# Fitting an antibody to the loops of Csm2

How can an antibody grip a surface where acidic and basic side chains sit close together, among glycines that offer only backbone? That is the problem posed by this site on the CRISPR system Cms protein Csm2 from Candidatus Bipolaricaulota. All structures and binding effects here are computed estimates, untested by experiment.

Target sequence: MQRYGQRGQRQTPSLVSDQEIEQIIAGDANKLVEVAERLGQDFAKDGQGVKKLSTSQIRNVFGEVKRLQMKGQFDQQAARELILLKPKLAYQAGRHDETKVPQLAEVLSNAIDRVGSDQRRFEHFVDFFEAILAYHRKHGGK

Starting antibody Fv: VH: EVQLVESGGGLVQPGGSLRLSCAASGFTFQYPFYHWVRQSPGKGLEWVARINLVYGITRYADSVKGRFTISADTSKNTAYLQMNSLRAEDTAIYYCSRDGPETYRGLYYWGQGTLVTVSS VL: DIQMTQSPILLSASVGDRVTITCRASQDIESELAWYQQRTNGSPRLLIYSANKLASGVPSRFSGSRSGTDFTLTISSLQPEDEADYYCQQIESGLRTFGAGTKVEIK

Modelled complex:
């Protein structure tokens, strides 16, 4: 159980473990679907003073991910551009800190760390991000 | 039982400083915000500041930005408002408040307030 | 920033009357508006959140509605204990701006 304001620790309970994220990025499709639905469902609901996720708040980051996917090859430049999405995620988290955006940003940033320059891992990351948004929509999210 | 108790109010000269405290008890949720809201005598409510305890992100009303600092000590379940360069117009009852449980998007929990008077 | 224009400033009514108080937001805030009651010498009390949802423990004679950027708090049959100040607050942005307030007096 995390405590508010502790230095060097998560301020919120993690909805997904680092091991689950590694399994997903490494290619475990069953884990991907399981975790994406868990996250999508949670992100579609308000929590104590925290507003549910609106996809408009993350749309630009998702658009950049799709642009990288459409290049067809995950080269060194694409890997660099993917890593540079982490500061954009942090910006959105700070801008929308009364929403579920910080939690999504943390998960995505952690997942990006596990992609490196590997084409298949990038494809699994894209699948994961898309699945989260799909399940978010399924559970009433907009 | 959820309670918020403000303290630290008092009389202070213009240009002076004062630190308010908000002691919280009975809260068990993971994403709490603390808000400070003030009310000048015979006037309405004015939102002043809030802190996101999870990420340490703060927001301030333009009227206090640069002069007031909100902070928290989660080990003590206490939020603070450090007020510097106080002016006569900062005279008010200061309330500590928090958002409601689960689906609430309003300030459900309120303390009784602490009076700050800024006068020569 | 979002400005909340609240009216009337003062409303005098009899027990049993239907009372309405309005707030206008300076820009679209969807349904992210709350209403508060504050009795003399009391702390504020949340009445309505999300424009029209009744907070726990609030009597059903209170209701809220939205039309675009115009919001209304209605008391269907004014009771003596409803004599108080009433405030709207936008909760869409992190700055949580209040309206100027409406004093409701019993004749």
């Amino acid at each position: 159980m995390q405590r508010y304001g502790q230095r060097g620790q998560r301020q919120t309970p993690s909805l997904v473990s680092d091991q689950e994220i590694e399994q997903i990025i490494a290619g475990d499709a069953n884990k991907l679907v399981e975790v994406a639905e868990r996250l999508g469902q949670d992100f579609a609901k308000d929590g104590q003073g925290v507003k549910k996720l609106s996809t408009s708040q993350i749309r630009n980051v998702f658009g950049e991910v799709k642009r990288l996917q459409m290049k067809g090859q995950f080269d060194q430049q694409a890997a660099r551009e993917l890593i540079l999405l982490k500061p954009k995620l942090a910006y959105q988290a700070g801008r929308h800190d009364e929403t579920k955006v910080p939690q999504l940003a943390e998960v995505l940033s952690n997942a990006i760390d596990r992609v490196g320059s590997d084409q298949r891992r990038f494809e699994h990351f894209v699948d994961f991000f898309e699945a989260i948004l799909a399940y978010h929509r399924k559970h009433g999210g907009k | 039982e959820v309670q918020l108790v403000e303290s630290g109010g008092g009389l202070v000269q213009p240009g002076g400083s004062l630190r308010l405290s908000c002691a919280a008890s009975g809260f068990t949720f993971q994403y709490p915000f603390y808000h400070w809201v003030r009310q000048s005598p015979g006037k309405g409510l004015e939102w002043v500041a809030r802190i996101n305890l999870v990420y340490g992100i703060t927001r301030y009303a333009d009227s206090v930005k640069g002069r007031f600092t909100i902070s928290a000590d989660t080990s003590k379940n206490t939020a603070y408002l450090q007020m510097n360069s106080l002016r006569a117009e900062d005279t008010a009852i200061y309330y500590c408040s928090r958002d409601g449980p689960e689906t609430y998007r309003g300030l459900y929990y309120w303390g009784q307030g602490t009076l700050v008077t800024v006068s020569s | 920033d979002i400005q909340m224009t609240q009216s009337p400033i003062l409303l005098s009514a009899s027990v049993g009357d239907r009372v309405t108080i309005t707030c206008r937001a300076s820009q679209d805030i969807e349904s992210e508006l709350a209403w508060y009651q504050q009795r003399t010498n009391g702390s504020p009390r949340l009445l309505i959140y999300s424009a029209n949802k009744l907070a726990s423990g609030v009597p059903s004679r209170f209701s809220g509605s939205r039309s675009g950027t115009d919001f209304t708090l209605t008391i269907s049959s004014l009771q003596p204990e409803d004599e108080a100040d009433y405030y709207c607050q936008q909760i869409e942005s992190g700055l949580r701006t209040f309206g100027a307030g409406t004093k409701v007096e019993i004749k």

Numbering is sequential along each chain, and antibody residues are marked heavy or light. Each variant is compared with the working design, the best so far.

## Heavy F to W at position 29 and R to E at position 50

Heavy F29 grazes target Q48, while heavy R50 in CDR-H2 forms salt bridges with target D97 and E98. Before ordering this variant, should we expect it to hurt binding?

Result: Yes, predicted binding suffers. Heavy W29 has no steady contact, heavy E50 sits near target D97, and the pose shifts. Acid facing acid is a likely cause, though the substitutions are not tested separately.

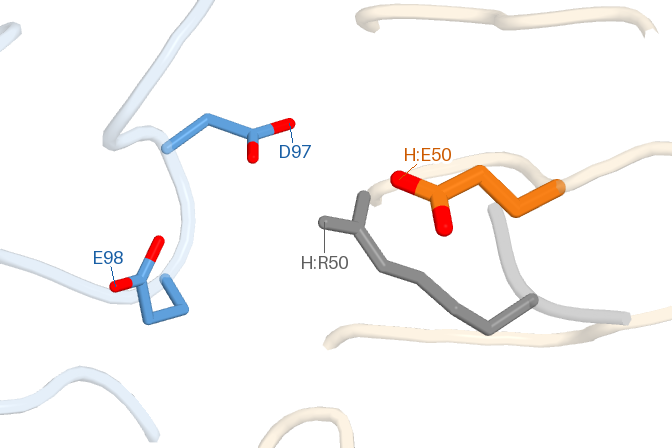
Heavy R to E at position 50 beside target D97 and E98, with the old side chain gray, the new one orange and target residues blue. These views use one predicted model apiece and draw its polar contacts as dashes; the text counts only contacts that most of the models share.

## Heavy T to D at position 103

Heavy T103 in CDR-H3 has no steady target contact. Does aspartate leave binding unchanged?

Result: No, predicted binding goes up, and the substitution joins the working design. Heavy D103 only brushes target D46, G47 and Q48, while heavy R105 gains packing against target D46. The benefit may be indirect, since these contacts hardly explain it.

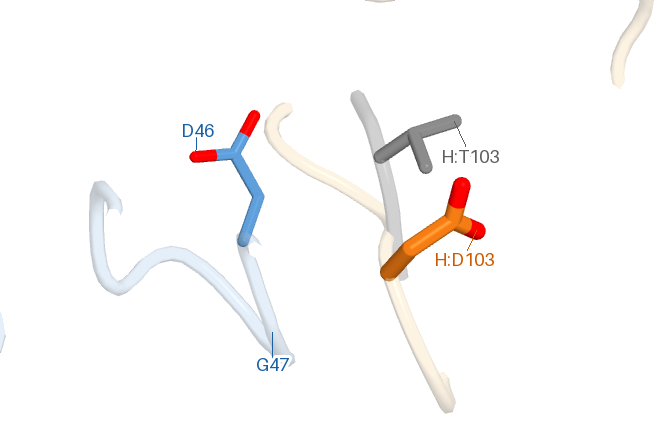
Heavy T to D at position 103, with target D46 and G47.

## Heavy L to D at position 53 and Y to V at position 55

In CDR-H2, heavy L53 rests against target Q11 and heavy Y55 against target P102. How does this pair look for binding?

Result: Poor; modelled binding deteriorates. Heavy V55 still reaches the proline, but heavy D53 merely grazes target R10. The pose shifts, and heavy N52 loses a hydrogen bond to target D97. The smaller side chains may support this loop less well.

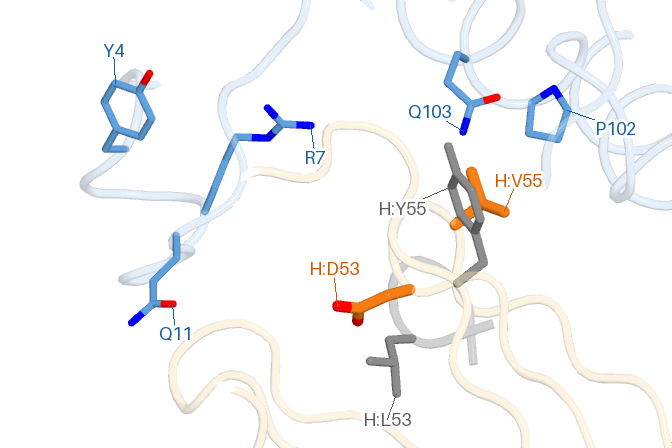
Heavy L to D at position 53 and Y to V at position 55, with target residues including Q11 and P102.

## Heavy L to M at position 53 and I to R at position 57

Heavy L53 touches target Q11, and heavy I57 lies against target G94 and D97. Can these substitutions be regarded as beneficial?

Result: No, they are predicted to be detrimental. Heavy M53 has no steady contact. Heavy R57 keeps the packing and hydrogen-bonds to the backbone of target G94, but heavy R59 loses its bond there. The arginine seems only to take over a neighbor's job, though either substitution could cause the loss.

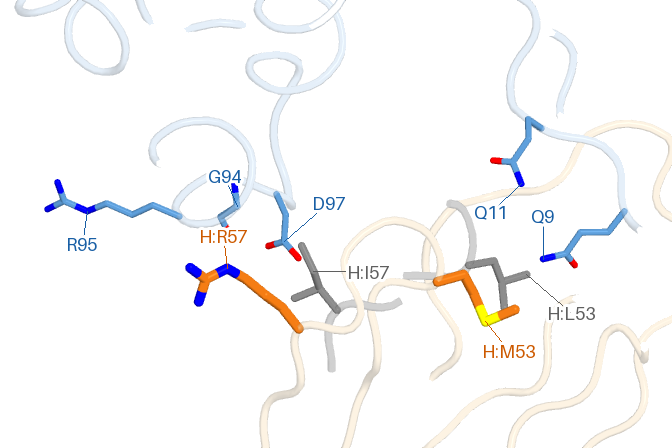
Heavy L to M at position 53 and I to R at position 57, with target residues including Q11, G94 and D97.

## Light E to D at position 32 and G to S at position 94

Light E32 in CDR-L1 lies against target K51, near the like charge of target D46. Light G94 in CDR-L3 grazes target E98. What is the likely effect?

Result: Likely a gain in predicted binding, and both substitutions are carried forward. Light D32 forms a salt bridge with target K51, and light S94 packs against target E98. Either may help, even though heavy R105 loses backbone hydrogen bonds to the target and now sits near the positive charge of target K51.

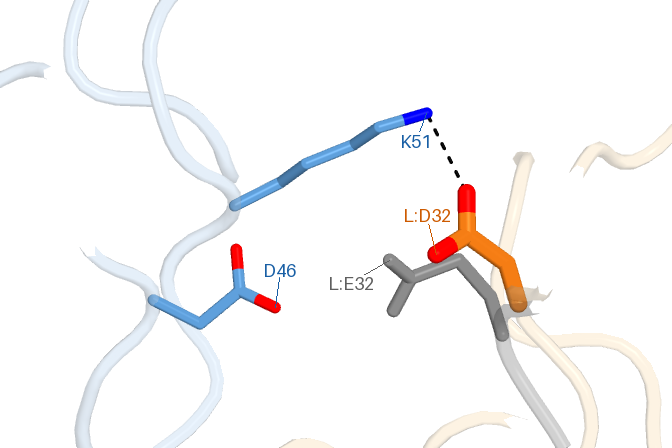
Light E to D at position 32, with target D46 and K51.

## Heavy R to Q at position 105

Heavy R105 in CDR-H3 lies along target D46, G49, V50 and K51, close to the lysine's like charge. Does glutamine compromise binding?

Result: Yes, the model says it does. Heavy Q105 hydrogen-bonds to the backbone of target V50 but no longer packs against that residue or target K51. Heavy Y55 also loses contact with target E106. Lost packing probably outweighs any relief from repulsion.

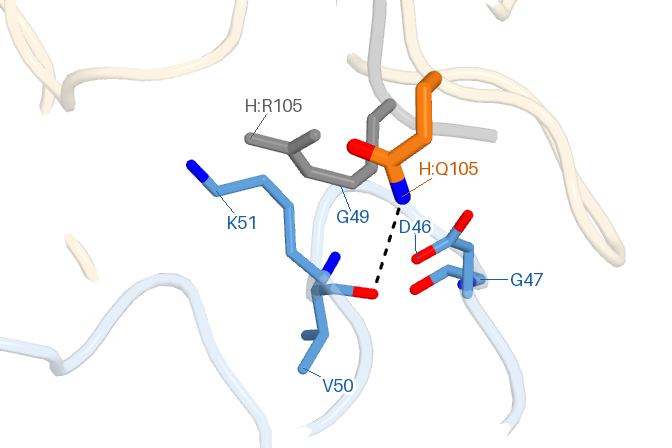
Heavy R to Q at position 105, with target D46, G47, G49, V50 and K51.

## Heavy E to L at position 102 and Y to F at position 104

In CDR-H3, heavy E102 makes a backbone-to-backbone hydrogen bond with target Q48, and heavy Y104 does so with target Q48 and G49. Would ordering this pair mean giving up binding?

Result: Yes, predicted binding suffers badly. Heavy L102 keeps its bond, but heavy F104 keeps only the one to target G49. The pose shifts, and heavy Y55 loses target E106. The original polar side chains may help shape the loop, though their separate roles are unknown.

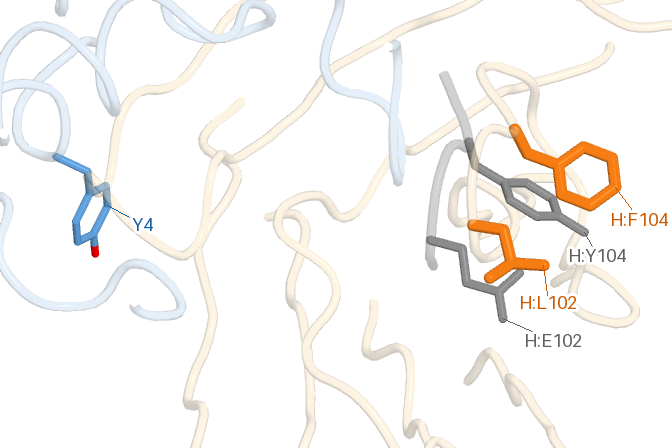
Heavy E to L at position 102 and Y to F at position 104, with target Y4.

## Heavy G to D at position 100

Heavy G100 in CDR-H3 makes only glancing contact with target Q48. Does binding stay the same with aspartate?

Result: No, predicted binding falls sharply. Heavy D100 grazes target G49 as the pose shifts. Heavy F33 and D99 lose their packing on target G49, and heavy D99 also loses target Q48. The loop may need glycine's small size or unusual backbone freedom.

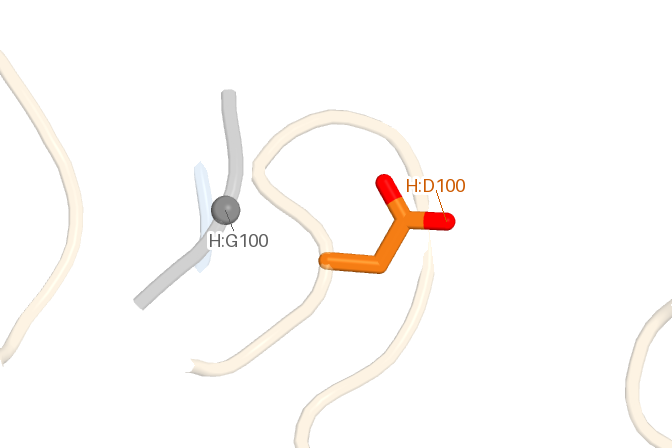
Heavy G to D at position 100, with no target residue close enough to draw.

## Heavy R to M at position 105

Heavy R105 still lies along target D46 and G49 through K51, its charge near the lysine's. How does methionine look?

Result: Promising; predicted binding improves, and the substitution enters the working design. Heavy M105 keeps all that packing and adds target G47. The pose shifts: light E92 gains a backbone hydrogen bond with target K51, while heavy F33 and R50 let go of target E98. Methionine plausibly removes the repulsion while supplying the flexible nonpolar surface that glutamine lacks.

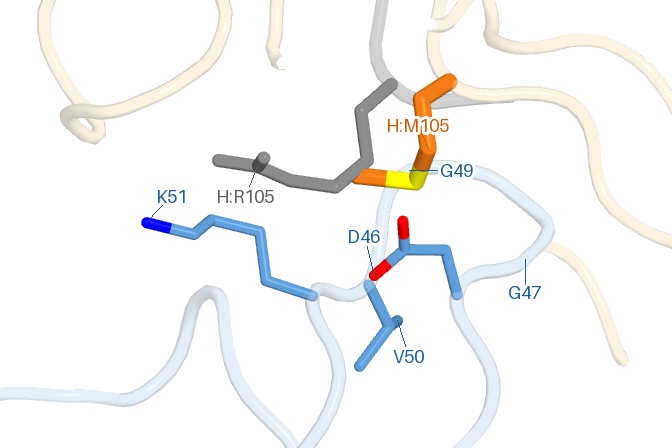
Heavy R to M at position 105, with target D46, G47, G49, V50 and K51.

## Heavy G to S at position 56

Heavy G56 in CDR-H2 has no steady target contact. Can serine be considered beneficial?

Result: No, it is predicted to be inconsequential, and glycine stays. Heavy S56 finds no steady partner either, and heavy N52 loses packing against target D97. There seems to be room for a small side chain but little to gain.

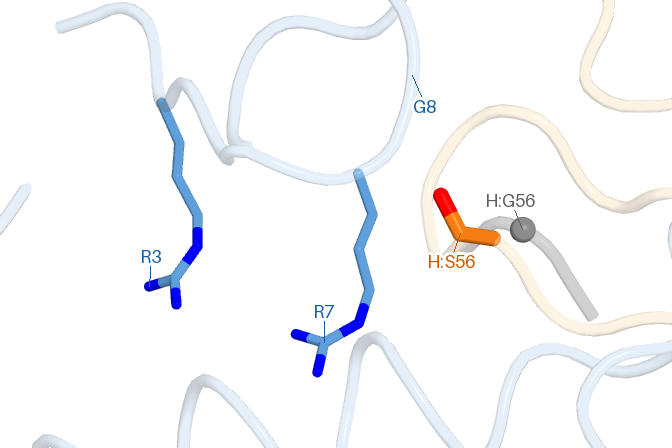
Heavy G to S at position 56, with target R3, R7 and G8.

## Light D to I at position 32

Light D32 forms a salt bridge with target K51 but now sits near target D46. What is isoleucine likely to do?

Result: Likely no real change in predicted binding, so aspartate stays. Light I32 packs against target K51. Nonpolar contact and relief from the neighboring acid may offset the lost salt bridge.

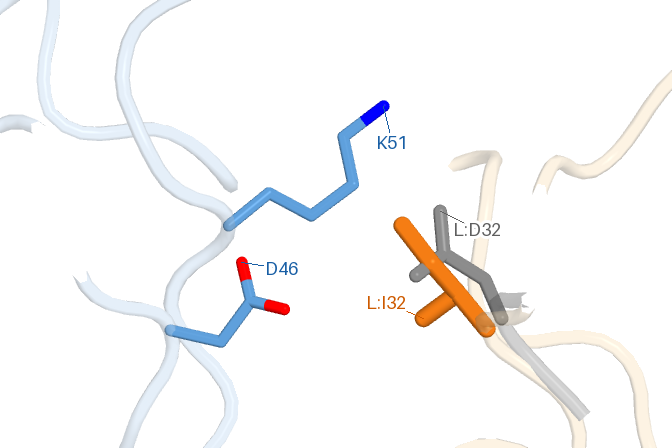
Light D to I at position 32, with target D46 and K51.

## Heavy R to F at position 50

Heavy R50 retains its salt bridge with target D97. Does phenylalanine compromise binding relative to the working design?

Result: Yes, severely, according to the prediction. The variant cannot be placed reliably on the target, so its contacts are unknown. Together with the earlier glutamate variant, this suggests that target D97 needs a positive partner here.

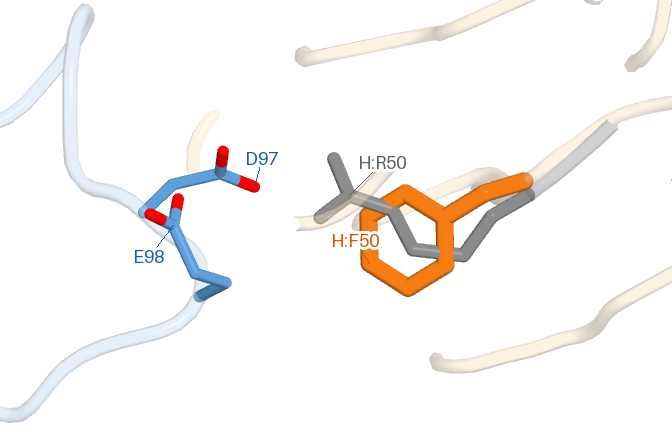
Heavy R to F at position 50, laid onto the working design's pose, with target D97 and E98.

## Heavy Y to I at position 55

Heavy Y55 rests against target P102 and hydrogen-bonds to target E106. Before it goes on the order sheet, does isoleucine hurt binding?

Result: Yes, computed binding suffers. Heavy I55 packs against target D97 and P102 but cannot make the hydrogen bond. The pose shifts, and heavy R59 loses its bond to the backbone of target R95. Like valine, isoleucine probably cannot replace tyrosine's reach and hydroxyl.

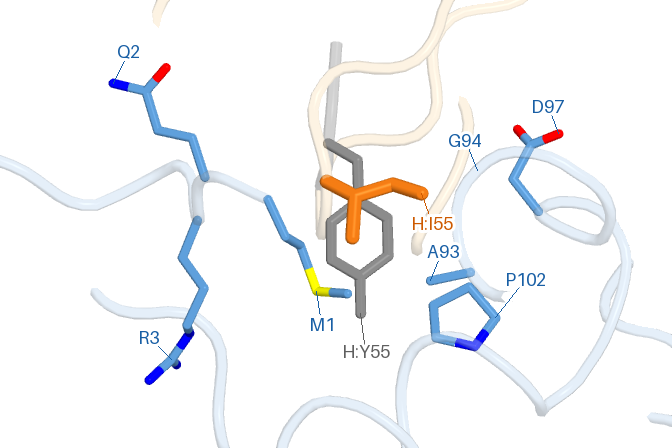
Heavy Y to I at position 55, with target residues including G94, D97 and P102.

## Heavy G to S at position 100

Heavy G100 still just brushes target Q48. Does serine leave binding unchanged?

Result: No, predicted binding goes down, though less steeply than with aspartate. Heavy S100 also brushes target Q48, but the pose shifts and heavy Y104 loses its backbone bonds to target Q48 and G49. Even a small, uncharged side chain appears to disturb the loop.

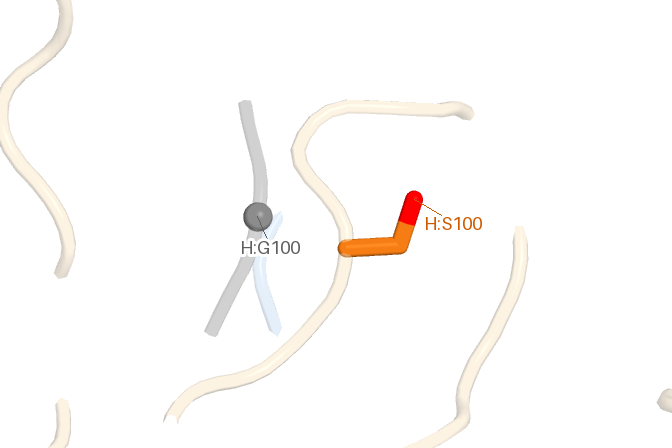
Heavy G to S at position 100, with no target residue near enough to show.

## Heavy D to F at position 99

Heavy D99 in CDR-H3 lies against target Q48 and G49. How does phenylalanine look for binding?

Result: Poor; expected binding deteriorates. Heavy F99 packs only against target G49. Heavy Y104 loses its backbone bonds to the target, and heavy F33 trades target V50 for E98. The ring may be too bulky for the loops to pair closely.

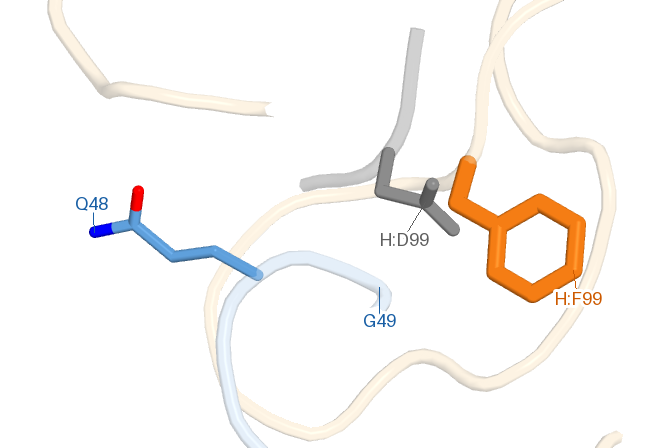
Heavy D to F at position 99, with target Q48 and G49.

## What this target wants from a binder

The best design carries heavy T to D at position 103 and R to M at position 105, with light E to D at position 32 and G to S at position 94. It is predicted to bind far better than the starting antibody, with a confidently modelled interface.

Final sequence: VH: EVQLVESGGGLVQPGGSLRLSCAASGFTFQYPFYHWVRQSPGKGLEWVARINLVYGITRYADSVKGRFTISADTSKNTAYLQMNSLRAEDTAIYYCSRDGPEDYMGLYYWGQGTLVTVSS VL: DIQMTQSPILLSASVGDRVTITCRASQDIESDLAWYQQRTNGSPRLLIYSANKLASGVPSRFSGSRSGTDFTLTISSLQPEDEADYYCQQIESSLRTFGAGTKVEIK

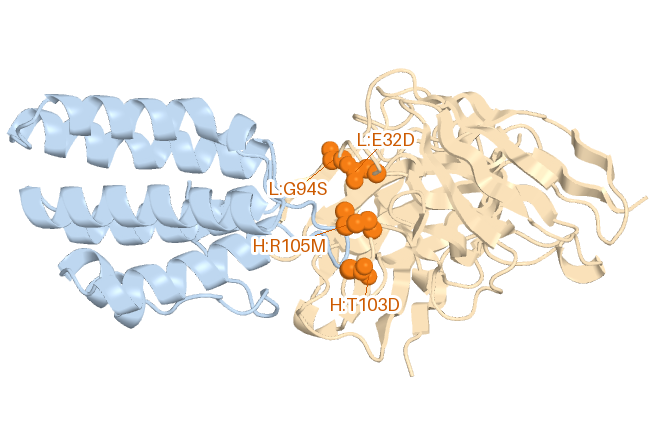
The final complex, with the target pale blue, the antibody pale orange and side chains that differ from the start as orange spheres.

Around target D97, the predictions favor positive and hydrogen-bonding partners: heavy R50 and R59 form salt bridges, heavy N52 supplies hydrogen bonds, and heavy I57 adds packing. Nearby, they favor tyrosine at heavy position 55, spanning target P102 and E106.

Along the target loop from D46 to K51, they favor a close fit of shape and backbone. Heavy F33 and D99 pack against it, heavy E102 and Y104 pair with its backbone, and heavy M105 provides a flexible nonpolar surface. Glycine is preferred at heavy position 100 and aspartate at 103, although neither makes much contact. Light D32 and E92 pair with target K51, but isoleucine does about as well at position 32. Light S94 rests against target E98.

The predictions argue against replacing heavy R50 with an acid or an aromatic ring, shortening heavy Y55, adding bulk at heavy positions 99 or 100, and making heavy positions 102 and 104 less polar together. They also disfavor arginine or glutamine at heavy position 105.